Fitting a nanobody to a bacterial helicase domain protein

This site asks a binder to cover the greasy side chains of a helix while accommodating the charges beside them and the polar backbone of a neighboring strand. The target is a bacterial helicase domain protein, possibly one domain of it, and the binder is a 118-residue nanobody. All structures and binding outcomes here are computed, and none has been checked by experiment.

Target sequence: MSTAPVDTQISAARARAIVMEIERGLGFEPTDREFEKLGYDIESRVPGTGRLRFIEVKGRASGADTITVTRNEILHSLNKPEDFILVIVEFTGDNTHRAHYLRQPFQREPDFGVTSVNYDLADLLAQAGEPS

Starting binder: EVQLVESGGGLVQPGGSLTLSCAASGSISSINYMAWYRQAPGKKRELVAGINNAGKTYYADSVKGRFTISRDNAKNSVYLQMNSLRAEDTAVYYCAVLQIGRPVDYHWGQGTLVTVSS

A model of the two together, with the target as the first chain:
């Protein structure tokens, strides 16, 4: 019997693992930096150039309405707009998921005192692309 | 349906060698990434080696220089040559394949046991 790793209590960790594997499949060199609380989860090196991809990962079940993004994540995206990527992993089945890559997903700094922002997931996905 | 069939596990003495094989079959259009993971008792599953469709390889630090991953795209197969085996290499080894697209498709094999013991 095939035993895929399933942990319904740690869907964020599963989403990060999936994106790590997508980045390897695309030929990049990802490192999980989630513990460091830098405003992104994965630092992915582009071979030959020295450039870094700064990837924040959000995992959601299919049909979810919103995602929550922290102030630090928004600020990092605005400071490094060409290198920041938001990846939304939508779980669609036992062994399937959709990964949506968003570049420059946020356009303005949150108002003073705001620590996180809820975004409409459908609005974000409308601007998303395939893994790249 | 995608099916993964792993083979090549077994009992081997320290310093010995094994070759693991994994063949993917079924409804496969393109496989972007093939990998071997392992899980020892009481430990989390970890990447051992991976290879993408352009031939770029990835290795865990603990196996670099001892293990070699390769793939045969015509057979949809991935191989892991394991040399200079150590007791700490004892684990169940899992083949995994990833198809990047719409959707992203991710499949695991059932695992094959490798035991390194005198």
């Amino acid at each position: 019997m095939s035993t895929a790793p399933v942990d319904t209590q740690i869907s964020a960790a599963r989403a990060r693992a999936i994106v790590m594997e997508i980045e390897r499949g695309l030929g990049f060199e990802p490192t999980d930096r989630e513990f460091e609380k830098l405003g992104y989860d994965i630092e992915s090196r582009v071979p030959g150039t020295g450039r870094l991809r700064f990837i924040e990962v959000k995992g959601r079940a299919s049909g979810a309405d919103t995602i929550t993004v922290t102030r630090n994540e928004i600020l990092h995206s605005l400071n490094k707009p060409e290198d920041f990527i938001l990846v939304i992993v939508e779980f669609t089945g036992d062994n399937t998921h959709r990964a949506h890559y968003l570049r420059q997903p946020f356009q303005r700094e949150p108002d003073f005192g705001v620590t996180s922002v809820n975004y409409d997931l459908a609005d974000l996905l409308a601007q998303a692309g395939e893994p790249s | 349906e995608v099916q993964l069939v792993e083979s090549g596990g077994g009992l081997v003495q320290p310093g010995g060698s094994l070759t693991l094989s994994c063949a993917a079959s079924g409804s496969i259009s393109s496989i972007n990434y093939m990998a071997w993971y392992r899980q020892a008792p009481g430990k989390k599953r970890e990447l051992v080696a991976g290879i993408n469709n352009a031939g770029k390889t990835y290795y865990a630090d603990s196996v670099k220089g001892r293990f070699t991953i390769s793939r045969d795209n015509a057979k949809n197969s991935v191989y892991l040559q394991m040399n200079s085996l150590r007791a700490e290499d004892t684990a169940v080894y899992y083949c995994a394949v990833l198809q990047i697209g719409r959707p992203v498709d991710y499949h695991w094999g059932q695992g094959t046991l490798v035991t390194v013991s005198s």

Numbering is sequential along each chain and follows no antibody scheme. Target residues are always labelled as such; all others belong to the binder. Each trial modifies the baseline, the best design so far, and its substitutions carry forward only if predicted binding improves.

Problem 1. Do p.Tyr33Glu and p.Asn52Trp improve complementarity with the target?

Solution. No, predicted binding worsens. In the baseline, Tyr33 of the CDR1 loop lies against target Arg24 and Gly25, and Asn52 of CDR2 meets the same glycine. The variant cannot be placed reliably. Glycine lets a partner approach the helix closely, so a new charge or a bulky indole may fit poorly there.

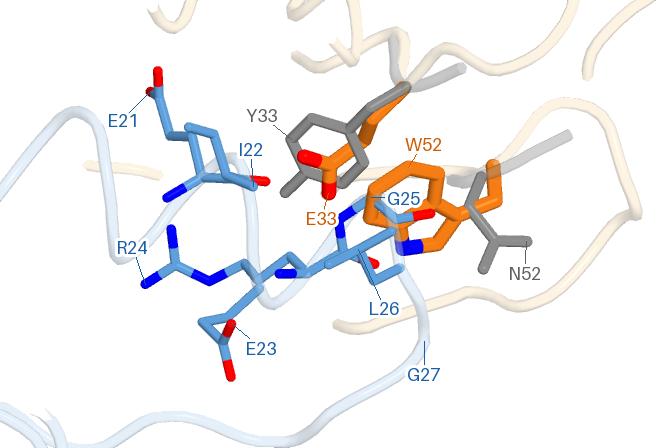
Substitutions p.Tyr33Glu and p.Asn52Trp are laid onto the baseline pose near target Arg24 and Gly25, with old side chains gray, new ones orange and target residues blue. Dashes in these pictures mark polar contacts in a single prediction; the discussion ignores those that don't recur across predictions.

Problem 2. What happens to affinity when p.Pro103Tyr and p.Tyr106Phe are introduced into CDR3?

Solution. Predicted affinity rises, and both enter the baseline. Pro103 only grazes the target strand, whereas Tyr103 rests against target Arg98 and His100. Phe106 gives up a hydrogen bond to target Glu21, contacts target Ile18 and His97, and moves its backbone hydrogen bond from target Asn95 to His97. The binder shifts, and Val104 gains a backbone bond to target Ala99. A closer fit along the strand may explain the gain, though neither substitution is isolated.

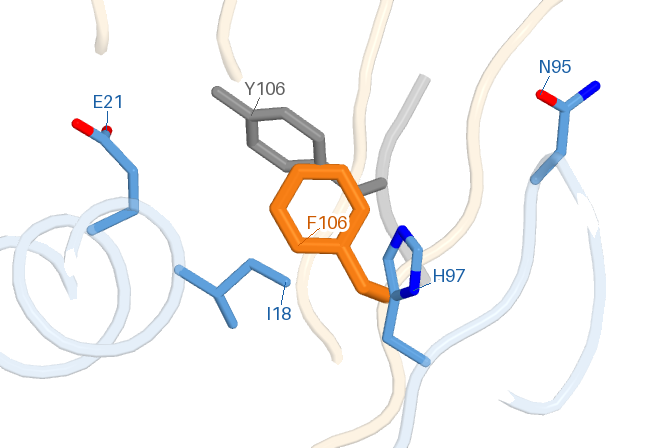
Substitution p.Tyr106Phe is shown among target Ile18, Glu21, Asn95 and His97.

Problem 3. Claim: a variant with p.Tyr33Val, p.Asn52Gln and p.Arg102His binds about as well as the baseline. True or false?

Solution. False; it is predicted to bind far worse. Baseline Tyr33 hydrogen-bonds to target Glu21 and covers target Arg24 and Gly25, Asn52 adjoins that glycine, and Arg102 in CDR3 hardly reaches the target. No dependable pose emerges for the variant. Shrinking one helix-facing side chain while lengthening the other plausibly spoils the fit.

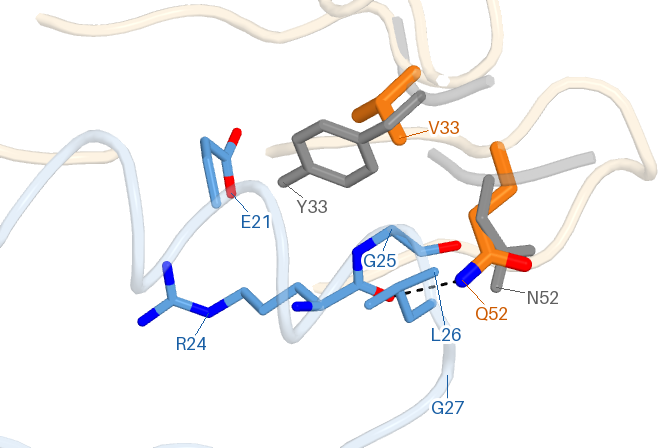
Substitutions p.Tyr33Val and p.Asn52Gln appear beside target Glu21, Arg24 and Gly25.

Problem 4. A basic question: what do p.Arg102Asn, p.Asp105Tyr and p.Phe106Tyr do to affinity?

Solution. They leave predicted affinity about the same. Within CDR3, position 105 trades a salt bridge with target Arg98 for contact with target Thr96, while Asn102 stays peripheral. Tyr106 recovers its hydrogen bond to target Glu21, but the pose shifts, Tyr33 loses its own bond to that glutamate, and Val104 loses its backbone bond to target Ala99. Gains and losses may cancel.

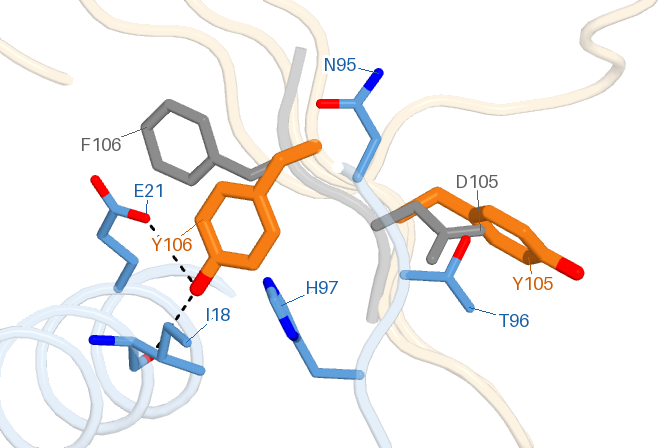
Substitutions p.Phe106Tyr and p.Asp105Tyr are shown near target Glu21 and Thr96, with the old binder laid onto the new pose.

Problem 5. Rank the variant carrying p.Ile31Leu, p.Gln99Leu and p.Asp105Tyr against the baseline: which binds more strongly?

Solution. The variant appears stronger in the model and becomes the baseline. Leu31 in CDR1 reaches target Leu26, a hydrophobic pairing that isoleucine does not hold. Tyr105 again exchanges the salt bridge for contact with target Thr96, and position 99 in CDR3 has no lasting contact either way. Asn52 gains a hydrogen bond to the backbone of target Gly25, although packing around target Glu21 thins. Better coverage of the helix end may help, but credit belongs to the set.

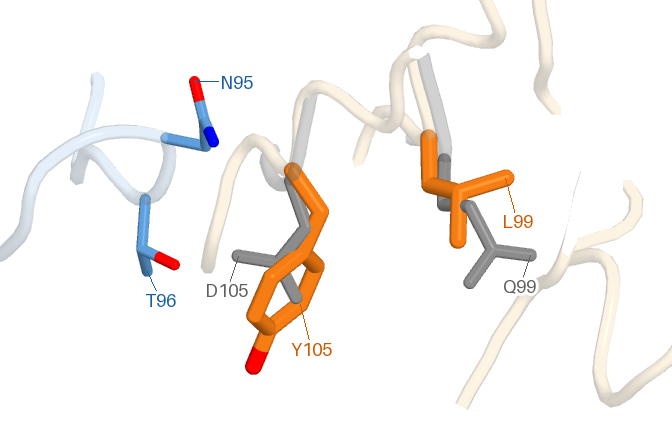
Substitutions p.Asp105Tyr and p.Gln99Leu are shown with target Asn95 and Thr96, the old binder laid onto the new pose.

Problem 6. Would a variant with p.Leu98Asp, p.Tyr103Pro and p.Tyr105Asp bind better or worse than the baseline?

Solution. Far worse, by prediction. Leu98 in CDR3 sits against target Glu21 and Ile22, while the tyrosines lean on target Arg98 and Thr96. The variant has no trustworthy pose. Aspartate at 98 would put negative charge beside a glutamate and a hydrocarbon side chain, a likely penalty on top of losing the rings.

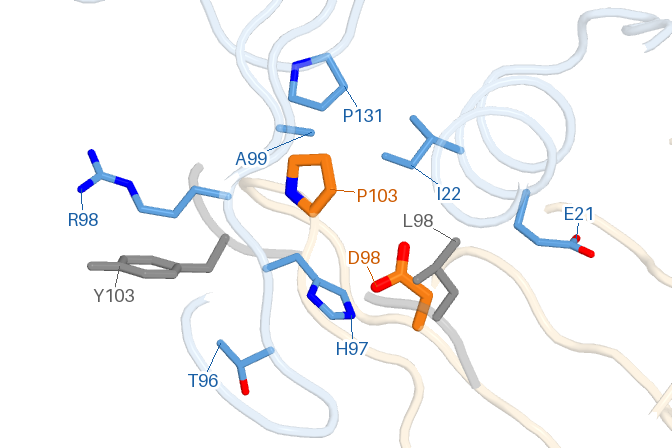
Substitutions p.Tyr103Pro and p.Leu98Asp are laid onto the baseline pose near target Glu21, Ile22 and Arg98.

Problem 7. Do p.Gly101His and p.Tyr103Ala improve complementarity at the interface?

Solution. No, modelled binding worsens. Position 101 in CDR3 merely brushes target Pro131 as either residue. Ala103 cannot maintain tyrosine's contact with target Arg98, and Asn52 loses its bond to the backbone of target Gly25. A ring offers arginine a broad surface to lie along, so its removal is the likelier cause.

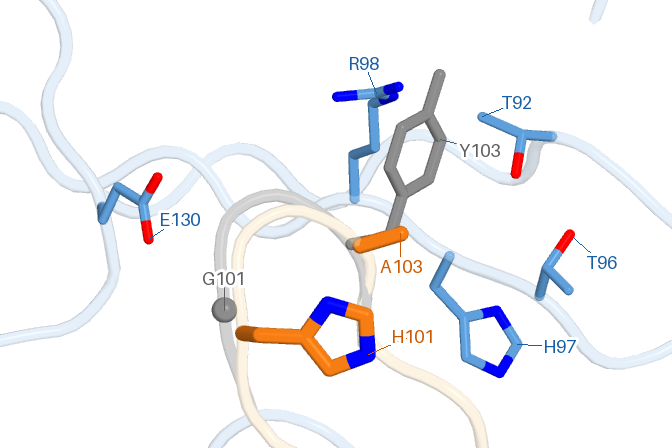
Substitutions p.Tyr103Ala and p.Gly101His appear with target His97, Arg98 and Glu130.

Problem 8. What happens to affinity when p.Lys56Ile and p.Val104Asn are introduced?

Solution. Computed affinity falls. Ile56 in CDR2 still touches target Gly27 but forfeits lysine's salt bridge to target Glu29. Asn104 in CDR3 keeps the backbone bond to target His97 but loses valine's hydrophobic contact with target Ile22. Tyr58 also loses its hydrogen bonds to the target backbone. Either substitution could be responsible.

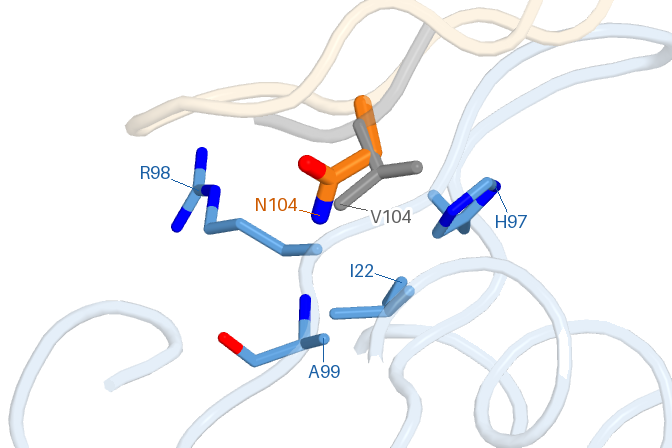
Substitution p.Val104Asn is shown near target Ile22 and His97.

Problem 9. Claim: the p.Ser30Gly and p.Tyr58Asp variant and the baseline bind about equally. True or false?

Solution. False; the variant is predicted to bind better, and both substitutions carry forward. Position 30 in CDR1 makes no persistent contact before or after. In CDR2, Asp58 stays against target Arg24 but lacks tyrosine's bonds to the backbone of target Arg24 and Phe28, while Lys56 gains contact with target Pro47. An acid near arginine may be favorable, but no salt bridge appears, and the contacts do not clearly explain the gain.

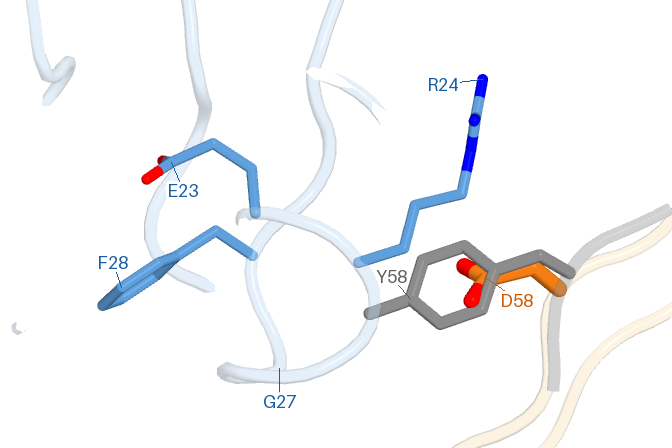
Substitution p.Tyr58Asp appears beside target Arg24 and Phe28.

Problem 10. Simply put, what do p.Leu31Asn, p.Tyr105Asp and p.Phe106Glu do to affinity?

Solution. They leave it about level in the prediction. Asn31 nearly lets go of target Leu26, and Glu106 loses phenylalanine's contacts with target Ile18 and Glu21. In return, Asp105 hydrogen-bonds to target Thr96 and Glu106 to target His97, while the backbone bond from position 106 to target Asn95 persists. Polar bonds seem to offset the lost packing.

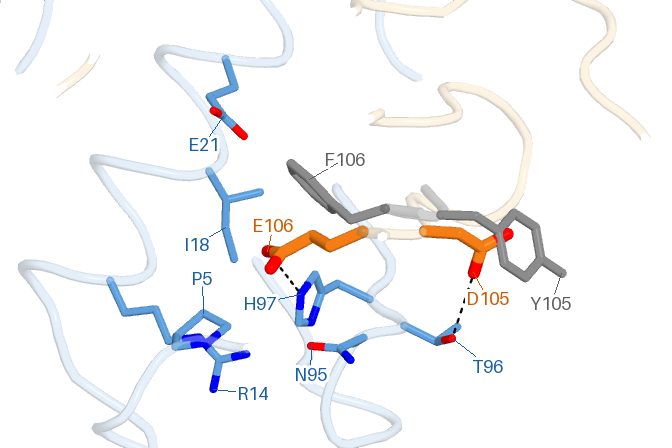
Substitutions p.Phe106Glu and p.Tyr105Asp are shown with target Ile18, Asn95, Thr96 and His97.

Problem 11. Rank the variant with p.Arg102Tyr, p.Tyr105Asp and p.Phe106Ile against the baseline: which binds more strongly?

Solution. Neither; they look equivalent in the model. Tyr102 replaces a positive charge near target Arg98 with hydrogen bonding and packing to it, and Asp105 bonds to target Thr96. Ile106 keeps the backbone bond to target Asn95 but loses touch with target Ile18, Glu21 and His97, which may cancel any benefit.

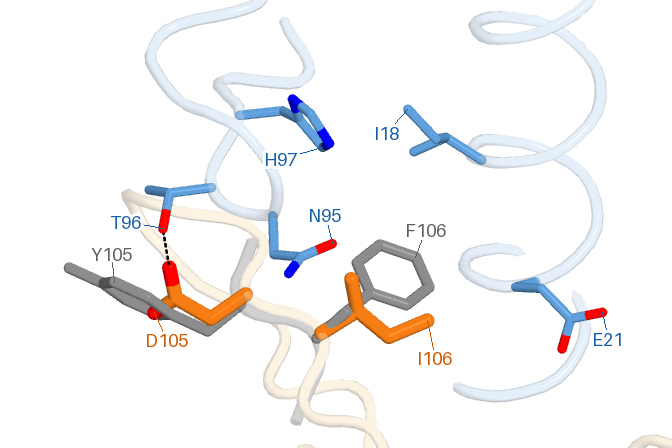
Substitutions p.Phe106Ile and p.Tyr105Asp appear among target Ile18, Glu21, Asn95 and Thr96.

Problem 12. Would the p.Leu31Phe and p.Arg102Ser variant bind better or worse than the baseline?

Solution. It is expected to bind worse. Phe31 contacts target Leu26 as leucine does, and Ser102 removes the like charge near target Arg98 while hydrogen-bonding to target Glu130. These contacts do not explain the decline, though the larger ring might fit the helix end less well.

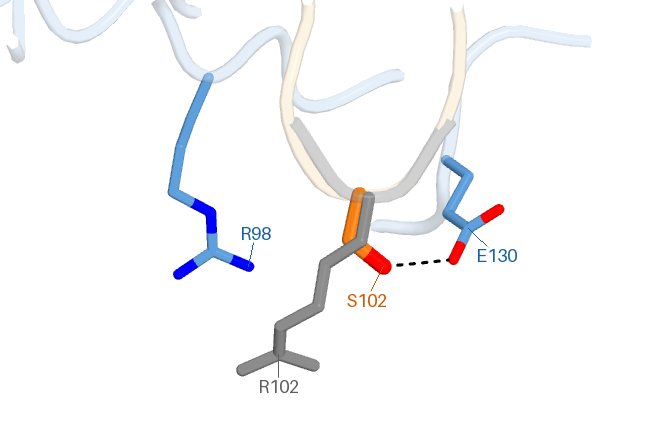
Substitution p.Arg102Ser is shown with target Arg98 and Glu130.

Problem 13. Do p.Tyr103Pro and p.Tyr105Asp improve complementarity with the target?

Solution. No, predicted binding worsens greatly. Pro103 still touches target Thr96 but loses target Arg98, Asp105 swaps packing for a hydrogen bond to target Thr96, and Phe106 no longer nestles against target Asn95. Since Asp105 also occurs in the neutral variants of trials 10 and 11, proline is the likelier culprit. It removes the aromatic surface and constrains the backbone.

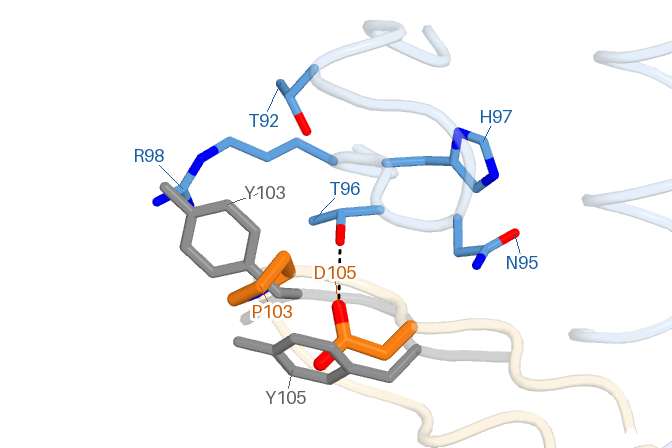
Substitutions p.Tyr103Pro and p.Tyr105Asp appear along target Asn95, Thr96, His97 and Arg98.

Problem 14. What happens to affinity when p.Leu98Lys and p.Gly101Arg are introduced?

Solution. Predicted affinity falls sharply. Baseline Leu98 covers target Glu21 and Ile22, and Gly101 skims target Glu130 and Pro131; the variant finds no convincing placement. Lysine might seem a natural partner for the glutamate, yet both charges tried at 98 accompany large losses. This suggests a need for a nonpolar side chain, although Arg101 could also crowd the loop.

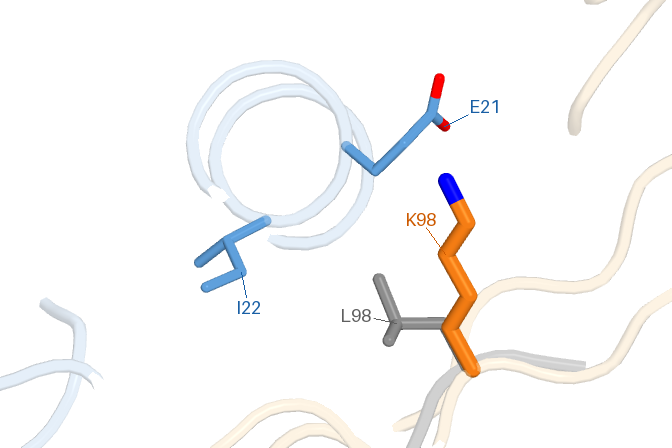
Substitution p.Leu98Lys is laid onto the baseline pose beside target Glu21 and Ile22.

Problem 15. Claim: a variant with p.Asp58Ser, p.Ile100Pro and p.Tyr105His binds about as well as the baseline. True or false?

Solution. False; its computed binding is far worse. Ile100 in CDR3 spans target Ile22, Gly25 and Pro131, while Asp58 meets target Arg24 and Tyr105 meets target Thr96. The variant's pose is too uncertain to read. Proline may both shorten the hydrophobic reach and distort CDR3, but its effect is not isolated.

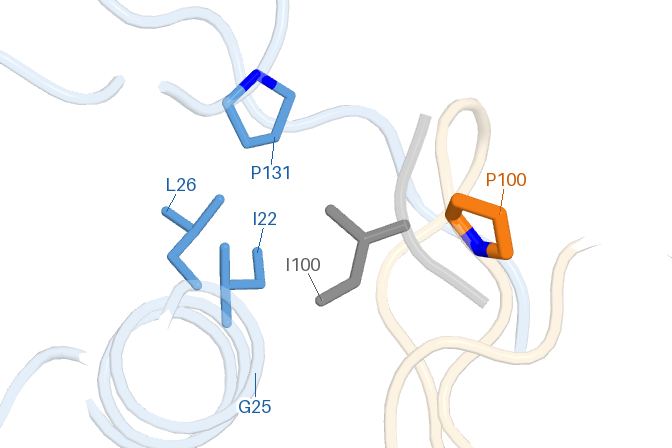
Substitution p.Ile100Pro is laid onto the baseline pose near target Ile22, Gly25 and Pro131.

Problem 16. In plain terms, what do p.Tyr33Leu and p.Arg102Gly do to affinity?

Solution. They greatly reduce predicted affinity. Leu33 retains contact with target Arg24 and Gly25 and adds target Glu21, Gly102 scarcely meets target Arg98, and Asp58 even gains a salt bridge to target Arg24. The contacts leave the loss unexplained. Every variant replacing Tyr33 fares worse, hinting that its flat ring matters, though glycine may also loosen CDR3.

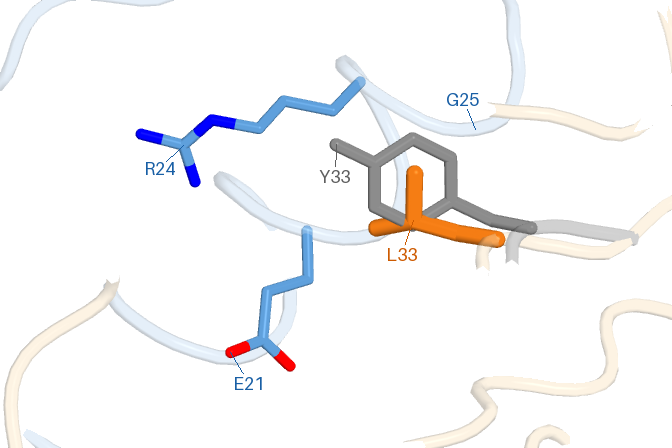
Substitution p.Tyr33Leu is shown against target Glu21, Arg24 and Gly25.

The best design overall comes from trial 9. It carries p.Ser30Gly, p.Ile31Leu, p.Tyr58Asp, p.Gln99Leu, p.Pro103Tyr, p.Asp105Tyr and p.Tyr106Phe, has a confidently modelled interface, and is predicted to bind far better than the starting binder.

Final sequence: EVQLVESGGGLVQPGGSLTLSCAASGSISGLNYMAWYRQAPGKKRELVAGINNAGKTDYADSVKGRFTISRDNAKNSVYLQMNSLRAEDTAVYYCAVLLIGRYVYFHWGQGTLVTVSS

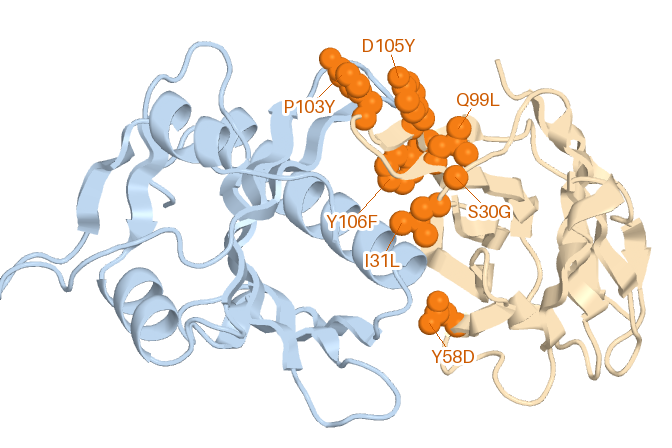
The final complex shows the target in pale blue and the binder in pale orange, with side chains that differ from the start as orange spheres.

The predictions favor a binder that covers the target helix and pairs with the adjacent strand, although grouped substitutions make each residue's role an inference. On the helix, they favor nonpolar Leu98, Ile100 and Val104 around target Ile22, with aromatic Tyr33 and compact, polar Asn52 at target Gly25. Along the strand, they favor a ring at 103 against target Arg98 and backbone hydrogen bonds from positions 104 and 106. Around this core, framework Tyr37 bonds to target Glu21, Lys56 pairs with target Glu29, Leu31 meets target Leu26, and Asp58 sits by target Arg24.

Side chains at 105 and 106 appear more negotiable, tolerating even acids in combinations that supply new hydrogen bonds. The predictions disfavor variants with charge at 98, proline at 100 or 103, loss of the ring at 33 or 103, or a polar residue at 104 together with loss of Lys56.